# An antibody Fv against a Sphingomonas nuclear transport factor 2 family protein

A surface that mixes nonpolar and charged side chains poses a twofold chemical problem: a binder must fit the former closely enough to exclude water without burying the latter unpartnered. The largely helical site considered here, on a nuclear transport factor 2 family protein from Sphingomonas, presented such a mixture. All structures and binding changes were computed, and none was measured in the laboratory.

Target sequence: MSQQNVQAIRRLYEAFAQGDMDAFERGCSRDILWNEAEGSLYAGGNPYRSFSAVLTGVFAPTLRDFEDFRCNVEKLIDAGDYVIGTGRYRGTHKTTGKSLSAQFCHVMHVDQQGKLESVQEYVDTLQEAEVSGRTERIAEELRIPQPAM

Starting heavy and light chains: VH: DVQLQESGPSLVKPSQTLSLTCSVTGDFDDDDDWSWIRKFPGNRLEYMGYVNYDGDTSYNPSLKSRISITRDTSKNQYYLDLNSVTTEDTATYYCANDDLKYWGQGTLVTVSA VL: DIVLTQSPATLSVTPGNSVSLSCRASQSVDNNLHWYQQKSHESPRLLIKYIVIRASGIPSRFRGRGRGTRFRLSINSVETEDFGMYFCQQSETENLTFGGGTKLEIK

Co-folded model of the target and the binder:
């Protein structure tokens, strides 16, 4: 039932919020396929092909780099075998001190056992780049001439 | 909710083979890897190696070819054989799962003449 | 092999005070650094995996931080059950290694 799929996904968001990675892992398919949004902070490891890869390449770096990080889901949309989660990431980048408030969308496939089988993230990548200081480094690397003030 | 228990002799003579069994019960995944770790007198921990669900192994290079880790899937048991032991192999031996989250209680093995 | 050096070897603290334990790797271990507690006559207990992620059931007073080659375990407001040995462990390579440990003892 697709209502069961929405509840399974809600439990995953709750597990992440509690830091309960064992509970999160139990809700994932063994062969989970996880893609961060292109251009986002941790997209360089795409695709992540196990929960262990997601933990080491996405969750751990996120919690390392951001103080008080939160994945606030606002809507869960029942799309049958898919669940669409929309919401907002929040946190403070530990190096820059800048606050993140970035919209996200997660497109999630749930298998017949109720396990998360795939994730495609979409996110405000400009805000992620600005909060992390990447936009300043990109401008520096391109050496774009700036108009005089 | 996984339980591991080591069993085997507590005393082994030098030059013999140390043989231990790890028995696993509870709610574990059939595709888990299983590891052996030992703790020497003086609190030094040494990773010995693992066996995966296919029976493939990876061993600590310092144990060279004198270590063997095997499994019996029908019994949910994992075995450590360490050949040609010396008194320097005296340690508490632990089995653990692949991410070293669940550990057995440990068994002290003394190597003495 | 990757050598993990822990300091101090012994740390004496009065319960209620906070402490920080150090682990230095001989080469980068990326995010593959974990912390264990071992009390007398007990098996090692996983505290923190991947630098920052507390294992299930671990109180929030345990926090990890670090990157690359330098890592710390903080224990805020030490409780009497926290005394014992603490080990860091790396999984960057298949030949896992442990640090030499820090003994946390009552002052």

Residues were numbered sequentially along each chain, not by an antibody convention. Each variant was built on, and compared with, the best design so far, termed the incumbent.

## CDR-L2 and the helical face

The first substitution was Y to L at light-chain position 50, in CDR-L2. The starting design had no reliable pose from which to read the tyrosine's contacts. What the substitution produced was far tighter predicted binding, and this variant became the incumbent. Leucine lay against target L55, T56 and A60, suggesting that a compact nonpolar side chain suited this patch in the starting background.

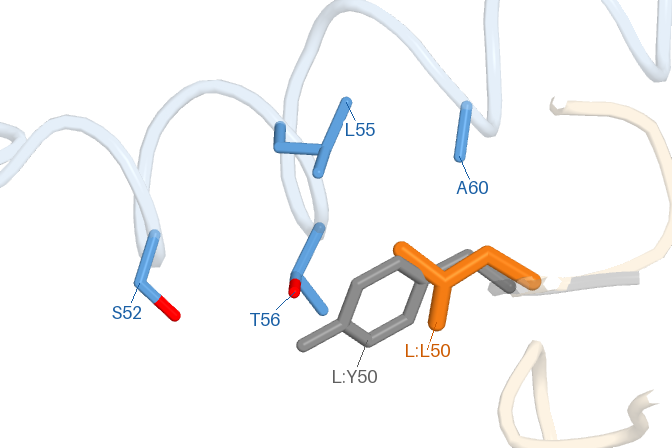
Light-chain Y to L at position 50, with the old side chain in gray, the new one in orange and target S52, L55, T56 and A60 in blue. Dashes in these pictures mark polar contacts in a single prediction; only those that persist from model to model count as bonds in the text.

Light-chain V52, which rested on target A60, L63 and R64, was changed to L. This variant was predicted to bind far worse and could not be placed reliably. The longer side chain may have crowded a closely fitted space.

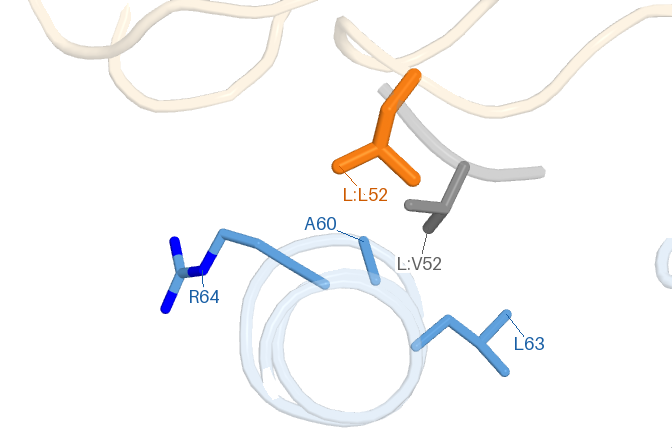
Light-chain V to L at position 52, beside target A60, L63 and R64.

Three substitutions were examined together: D to L at heavy-chain position 31, N to Y at light-chain position 31 and I to N at light-chain position 53. The aspartate had formed a salt bridge with target R30, the asparagine had hydrogen-bonded to and leaned on R64, and the isoleucine had covered M21, L55 and A60. Predicted binding was greatly diminished, and no dependable pose remained. Losing a charge pair, adding bulk or introducing a polar group into a nonpolar patch could each have contributed.

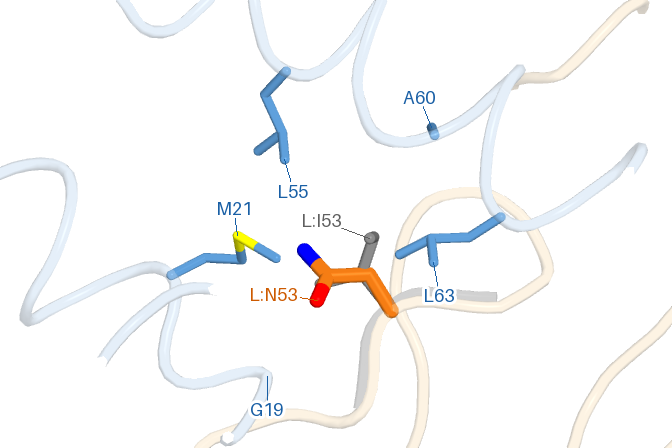
Light-chain I to N at position 53, overlaid on the earlier pose near target M21, L55 and A60.

Light-chain I51 only grazed target R64. What I to E at this position produced was weaker predicted binding. Glutamate lay against R64 without forming a salt bridge, while three light-chain contacts disappeared: the N31 hydrogen bond to target R64, the I53 contact with M21 and the R67 salt bridge with D65. The new charge apparently unsettled its neighbours.

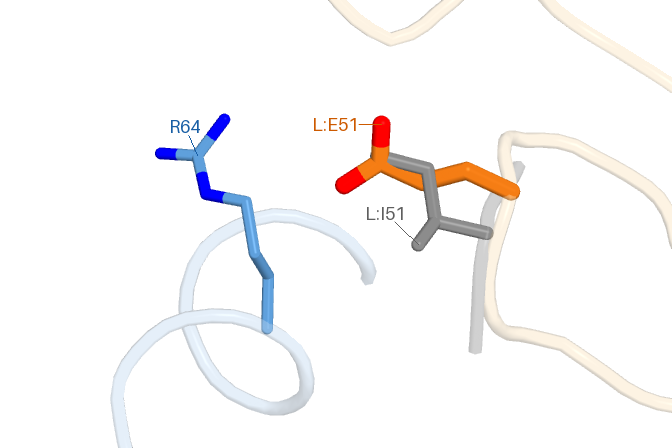
Light-chain I to E at position 51, beside target R64.

## The contacts around D22 and R64

The next variant combined K to Q at heavy-chain position 101, in CDR-H3, with D to S at light-chain position 30 and V to I at light-chain position 52. The lysine had paired with target D22, the aspartate had brushed R64, and the valine had met A60, L63 and R64. The variant was expected to bind far worse, and its placement was uncertain. Both the lost charge pair and the enlargement at position 52 were plausible causes.

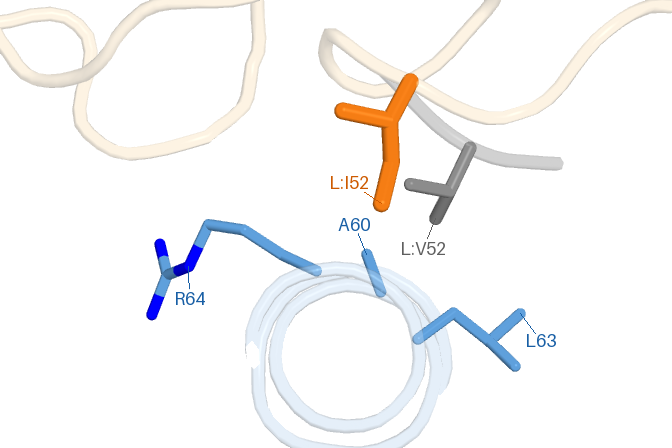
Light-chain V to I at position 52, with target A60, L63 and R64.

N to Y at light-chain position 31, in CDR-L1, was then examined alone, replacing the asparagine that hydrogen-bonded to target R64. Modelled binding was sharply reduced, with no trustworthy pose. This substitution was thus damaging by itself, perhaps because the ring was too large for the space.

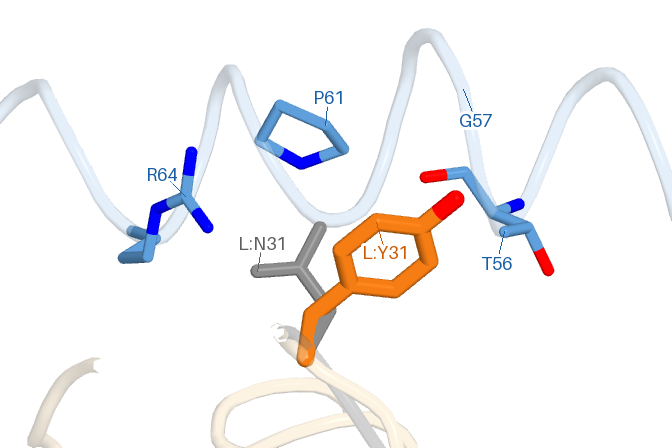
Light-chain N to Y at position 31, near target T56, P61 and R64.

K to I at heavy-chain position 101 accompanied L to F at light-chain position 50 and R to H at light-chain position 54. The lysine had bridged to target D22 and the leucine had contacted L55, T56 and A60, whereas the arginine had no consistent partner. The combination produced far weaker predicted binding and no settled pose. Isoleucine could not pair with D22, but its effect was inseparable from the others.

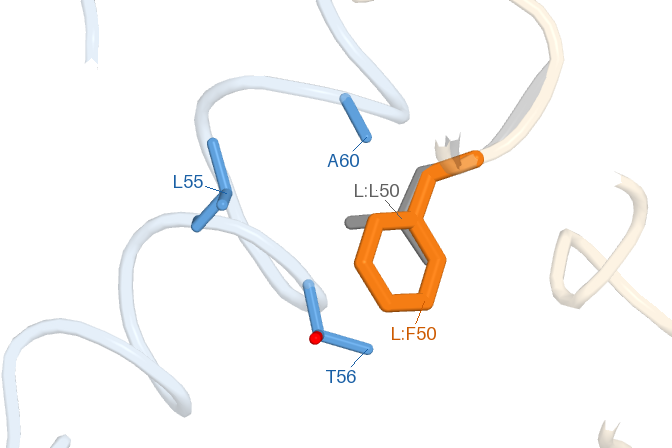
Light-chain L to F at position 50, overlaid on the earlier pose beside target L55, T56 and A60.

Another variant carried D to L at heavy-chain position 31, K to P at heavy-chain position 101 and I to M at light-chain position 53. These replaced the partners of target R30, of D22 and of the M21, L55 and A60 patch, respectively. It was predicted to bind far worse and could not be positioned with confidence. Removing two salt bridges was probably costly, although proline or methionine may have added to the damage.

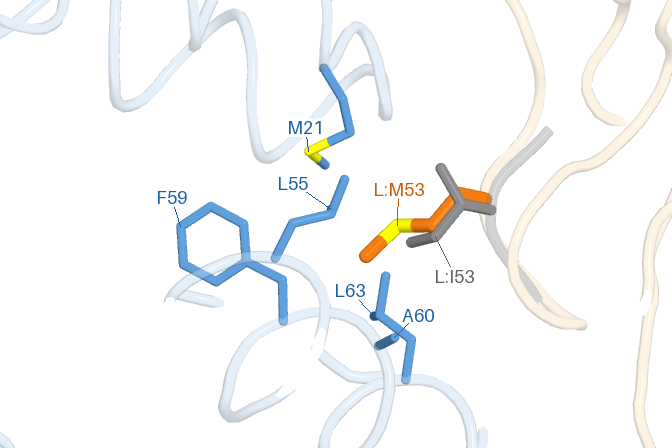
Light-chain I to M at position 53, among target M21, L55, A60 and L63.

## The patch around L55 and A60

Three light-chain substitutions were examined next: D to Y at position 30, L to M at position 50 and I to T at position 53. The aspartate had scarcely reached target R64, while the other two residues shared L55 and A60. Predicted binding fell steeply, leaving no reliable pose. The smaller, more polar threonine may have covered the patch poorly, but no single cause was isolated.

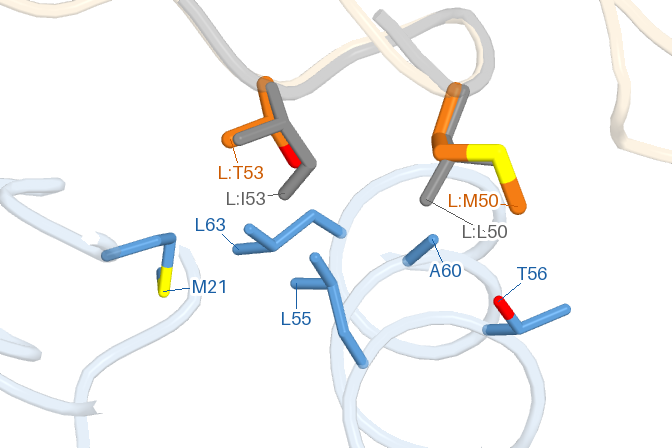
Light-chain L to M at position 50 and I to T at position 53, overlaid on the earlier pose near target M21, L55, T56 and A60.

Light-chain I51, in marginal contact with target R64, was changed to F. What this produced was far weaker computed binding and an undetermined pose. So slight a contact did not explain the loss; the isoleucine may have helped to shape the loop.

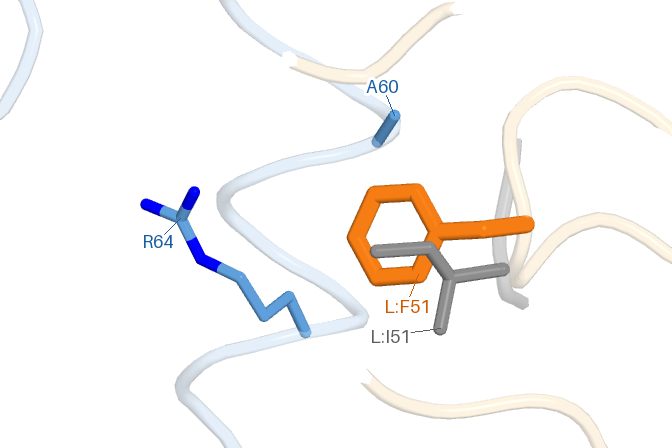
Light-chain I to F at position 51, near target A60 and R64.

I to L at light-chain position 53 altered the residue spanning target M21, L55 and A60. This variant was predicted to bind worse. Leucine kept M21 and L55 but lost A60. Because the two side chains are isomers, the position of the branch probably mattered.

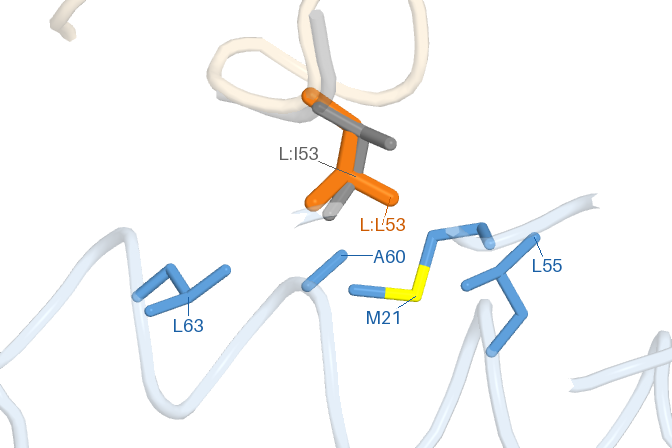
Light-chain I to L at position 53, with target M21, L55 and A60.

L to D at light-chain position 50 was examined, replacing the leucine on target L55, T56 and A60. Modelled binding was greatly diminished by it, and no credible pose emerged. A carboxylate there would probably have shed water without finding a compensating charge.

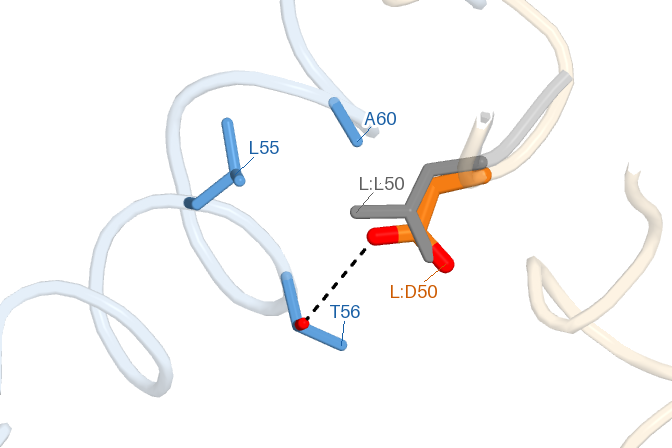
Light-chain L to D at position 50, beside target L55, T56 and A60.

## CDR-L1, CDR-L2 and the surface near P61

Light-chain N31, which lay on target R64 and hydrogen-bonded to it, was changed to T. The substitution produced far tighter predicted binding, and the variant became the incumbent. Threonine hydrogen-bonded to the backbone of target T56 and rested on P61. Its compact, branched shape probably fitted the helix more closely.

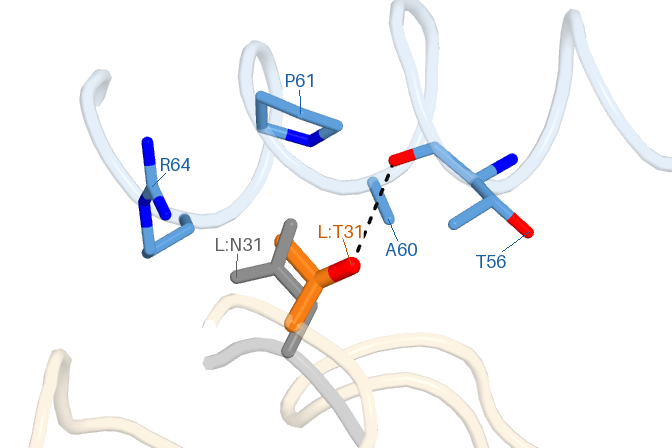
Light-chain N to T at position 31, among target T56, A60, P61 and R64.

V to A at light-chain position 52 shortened the residue facing target A60, L63 and R64. This variant was expected to bind far worse and had no dependable pose. Since leucine had also been unfavorable, the space seemed to be matched to valine.

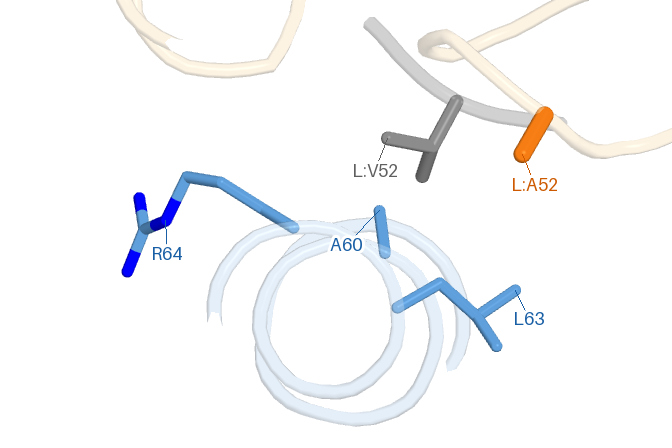
Light-chain V to A at position 52, facing target A60, L63 and R64.

D to E at heavy-chain position 31 was examined with T to I at light-chain position 31 and L to Y at light-chain position 50. The aspartate had paired with target R30, the threonine had engaged T56 and P61, and the leucine had touched L55, T56 and A60. Predicted binding was enhanced, and all three substitutions entered the incumbent. Glutamate kept the R30 salt bridge, isoleucine spread across A60, P61 and R64, and tyrosine lay on L55 and T56. Broader nonpolar contact may have outweighed the loss of the threonine's hydrogen bond and of a salt bridge that light-chain D30 had by then formed with target R64. No substitution could be credited individually, but the return of tyrosine suggested that the preference at position 50 depended on context.

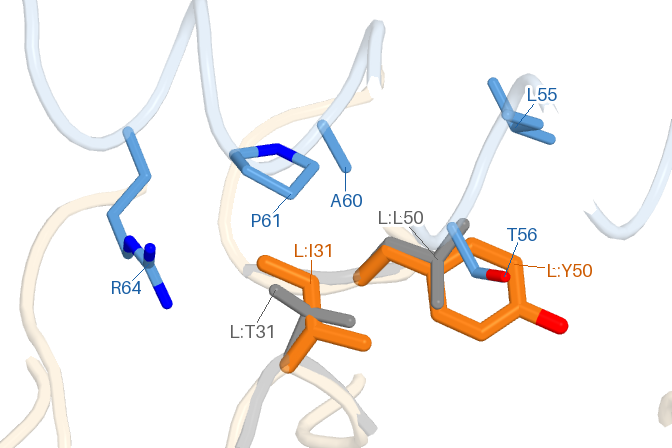
Light-chain T to I at position 31 and L to Y at position 50, with target L55, T56, A60, P61 and R64.

K to A at heavy-chain position 101 was combined with I to V at light-chain position 31 and E to Q at light-chain position 92. The lysine had paired with target D22 and the isoleucine had covered A60, P61 and R64; the glutamate had no persistent contact. What the set produced was far weaker predicted binding. Neither alanine nor glutamine engaged the target steadily, valine met T56, A60 and P61 but not R64, and light-chain V52 lost A60. Salt bridges gained from light-chain D30 to target R64 and from light-chain K49 to target D22 apparently did not compensate.

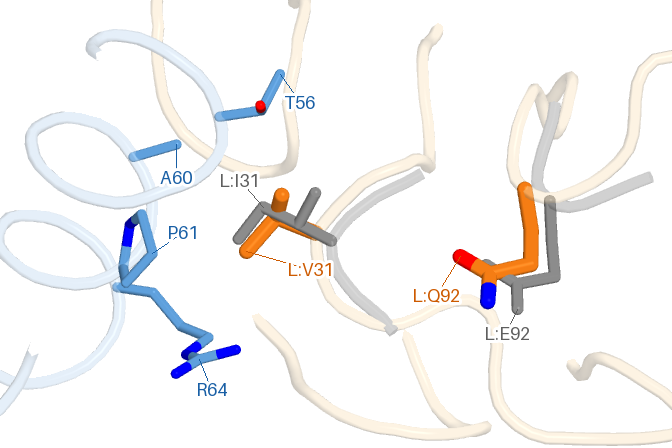
Light-chain I to V at position 31 and E to Q at position 92, with target T56, A60, P61 and R64.

Light-chain Y50, lying on target L55 and T56, was changed to F. This variant was predicted to bind about as well, and the incumbent was retained. Phenylalanine made the same contacts, implying that the hydroxyl contributed little.

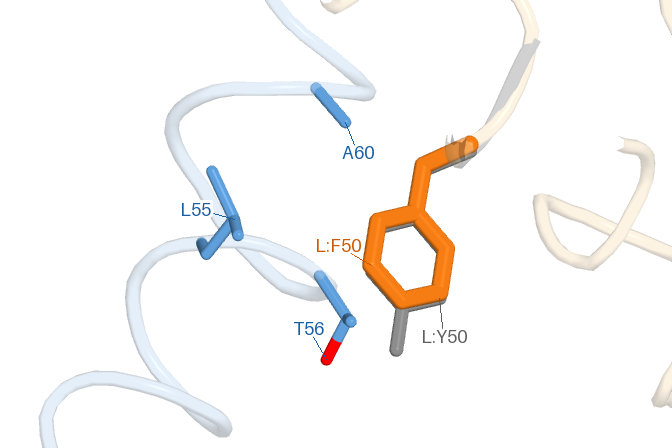
Light-chain Y to F at position 50, against target L55 and T56.

## The interface as a whole

The best design differed from the start only in heavy-chain E31 and light-chain I31, yet had a confident modelled interface and far better predicted binding.

Final heavy and light chains: VH: DVQLQESGPSLVKPSQTLSLTCSVTGDFDDEDDWSWIRKFPGNRLEYMGYVNYDGDTSYNPSLKSRISITRDTSKNQYYLDLNSVTTEDTATYYCANDDLKYWGQGTLVTVSA VL: DIVLTQSPATLSVTPGNSVSLSCRASQSVDINLHWYQQKSHESPRLLIKYIVIRASGIPSRFRGRGRGTRFRLSINSVETEDFGMYFCQQSETENLTFGGGTKLEIK

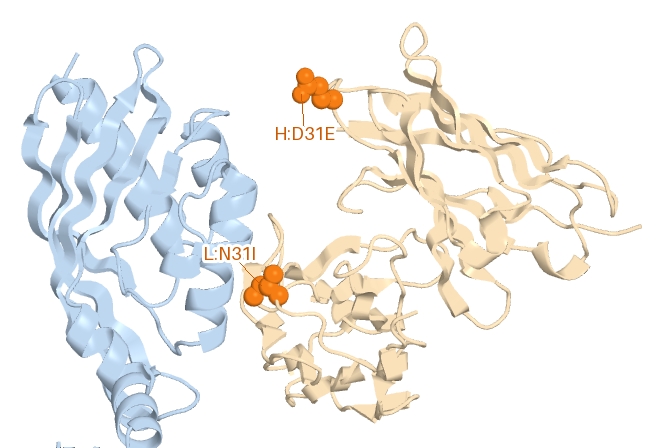
The final complex, with the target in pale blue, the binder in pale orange and the side chains that differ from the start as orange spheres.

The predictions favored a closely fitted nonpolar centre supplied by the light chain: valine at position 52 against target A60, L63 and R64, isoleucine at 53 against M21, L55 and A60, and isoleucine at 51 beside R64. Light-chain position 31 suited a branched threonine or isoleucine over target P61. Position 50 needed a side chain able to cover target L55 and T56, whether leucine in the earlier background or an aromatic ring in the later one.

Charge pairs surrounded this centre. An acidic residue at heavy-chain position 31 met target R30, and heavy-chain K101 met D22, although neither was changed in isolation. Light-chain framework residues R63 and R67 paired with target E67 and D65, respectively, with R67 also lying against the like-charged R64. In the light chain, the predictions argued against acids at positions 50 and 51, aromatic rings at 31 and 51, resizing the valine at 52 and even shifting the branch at 53.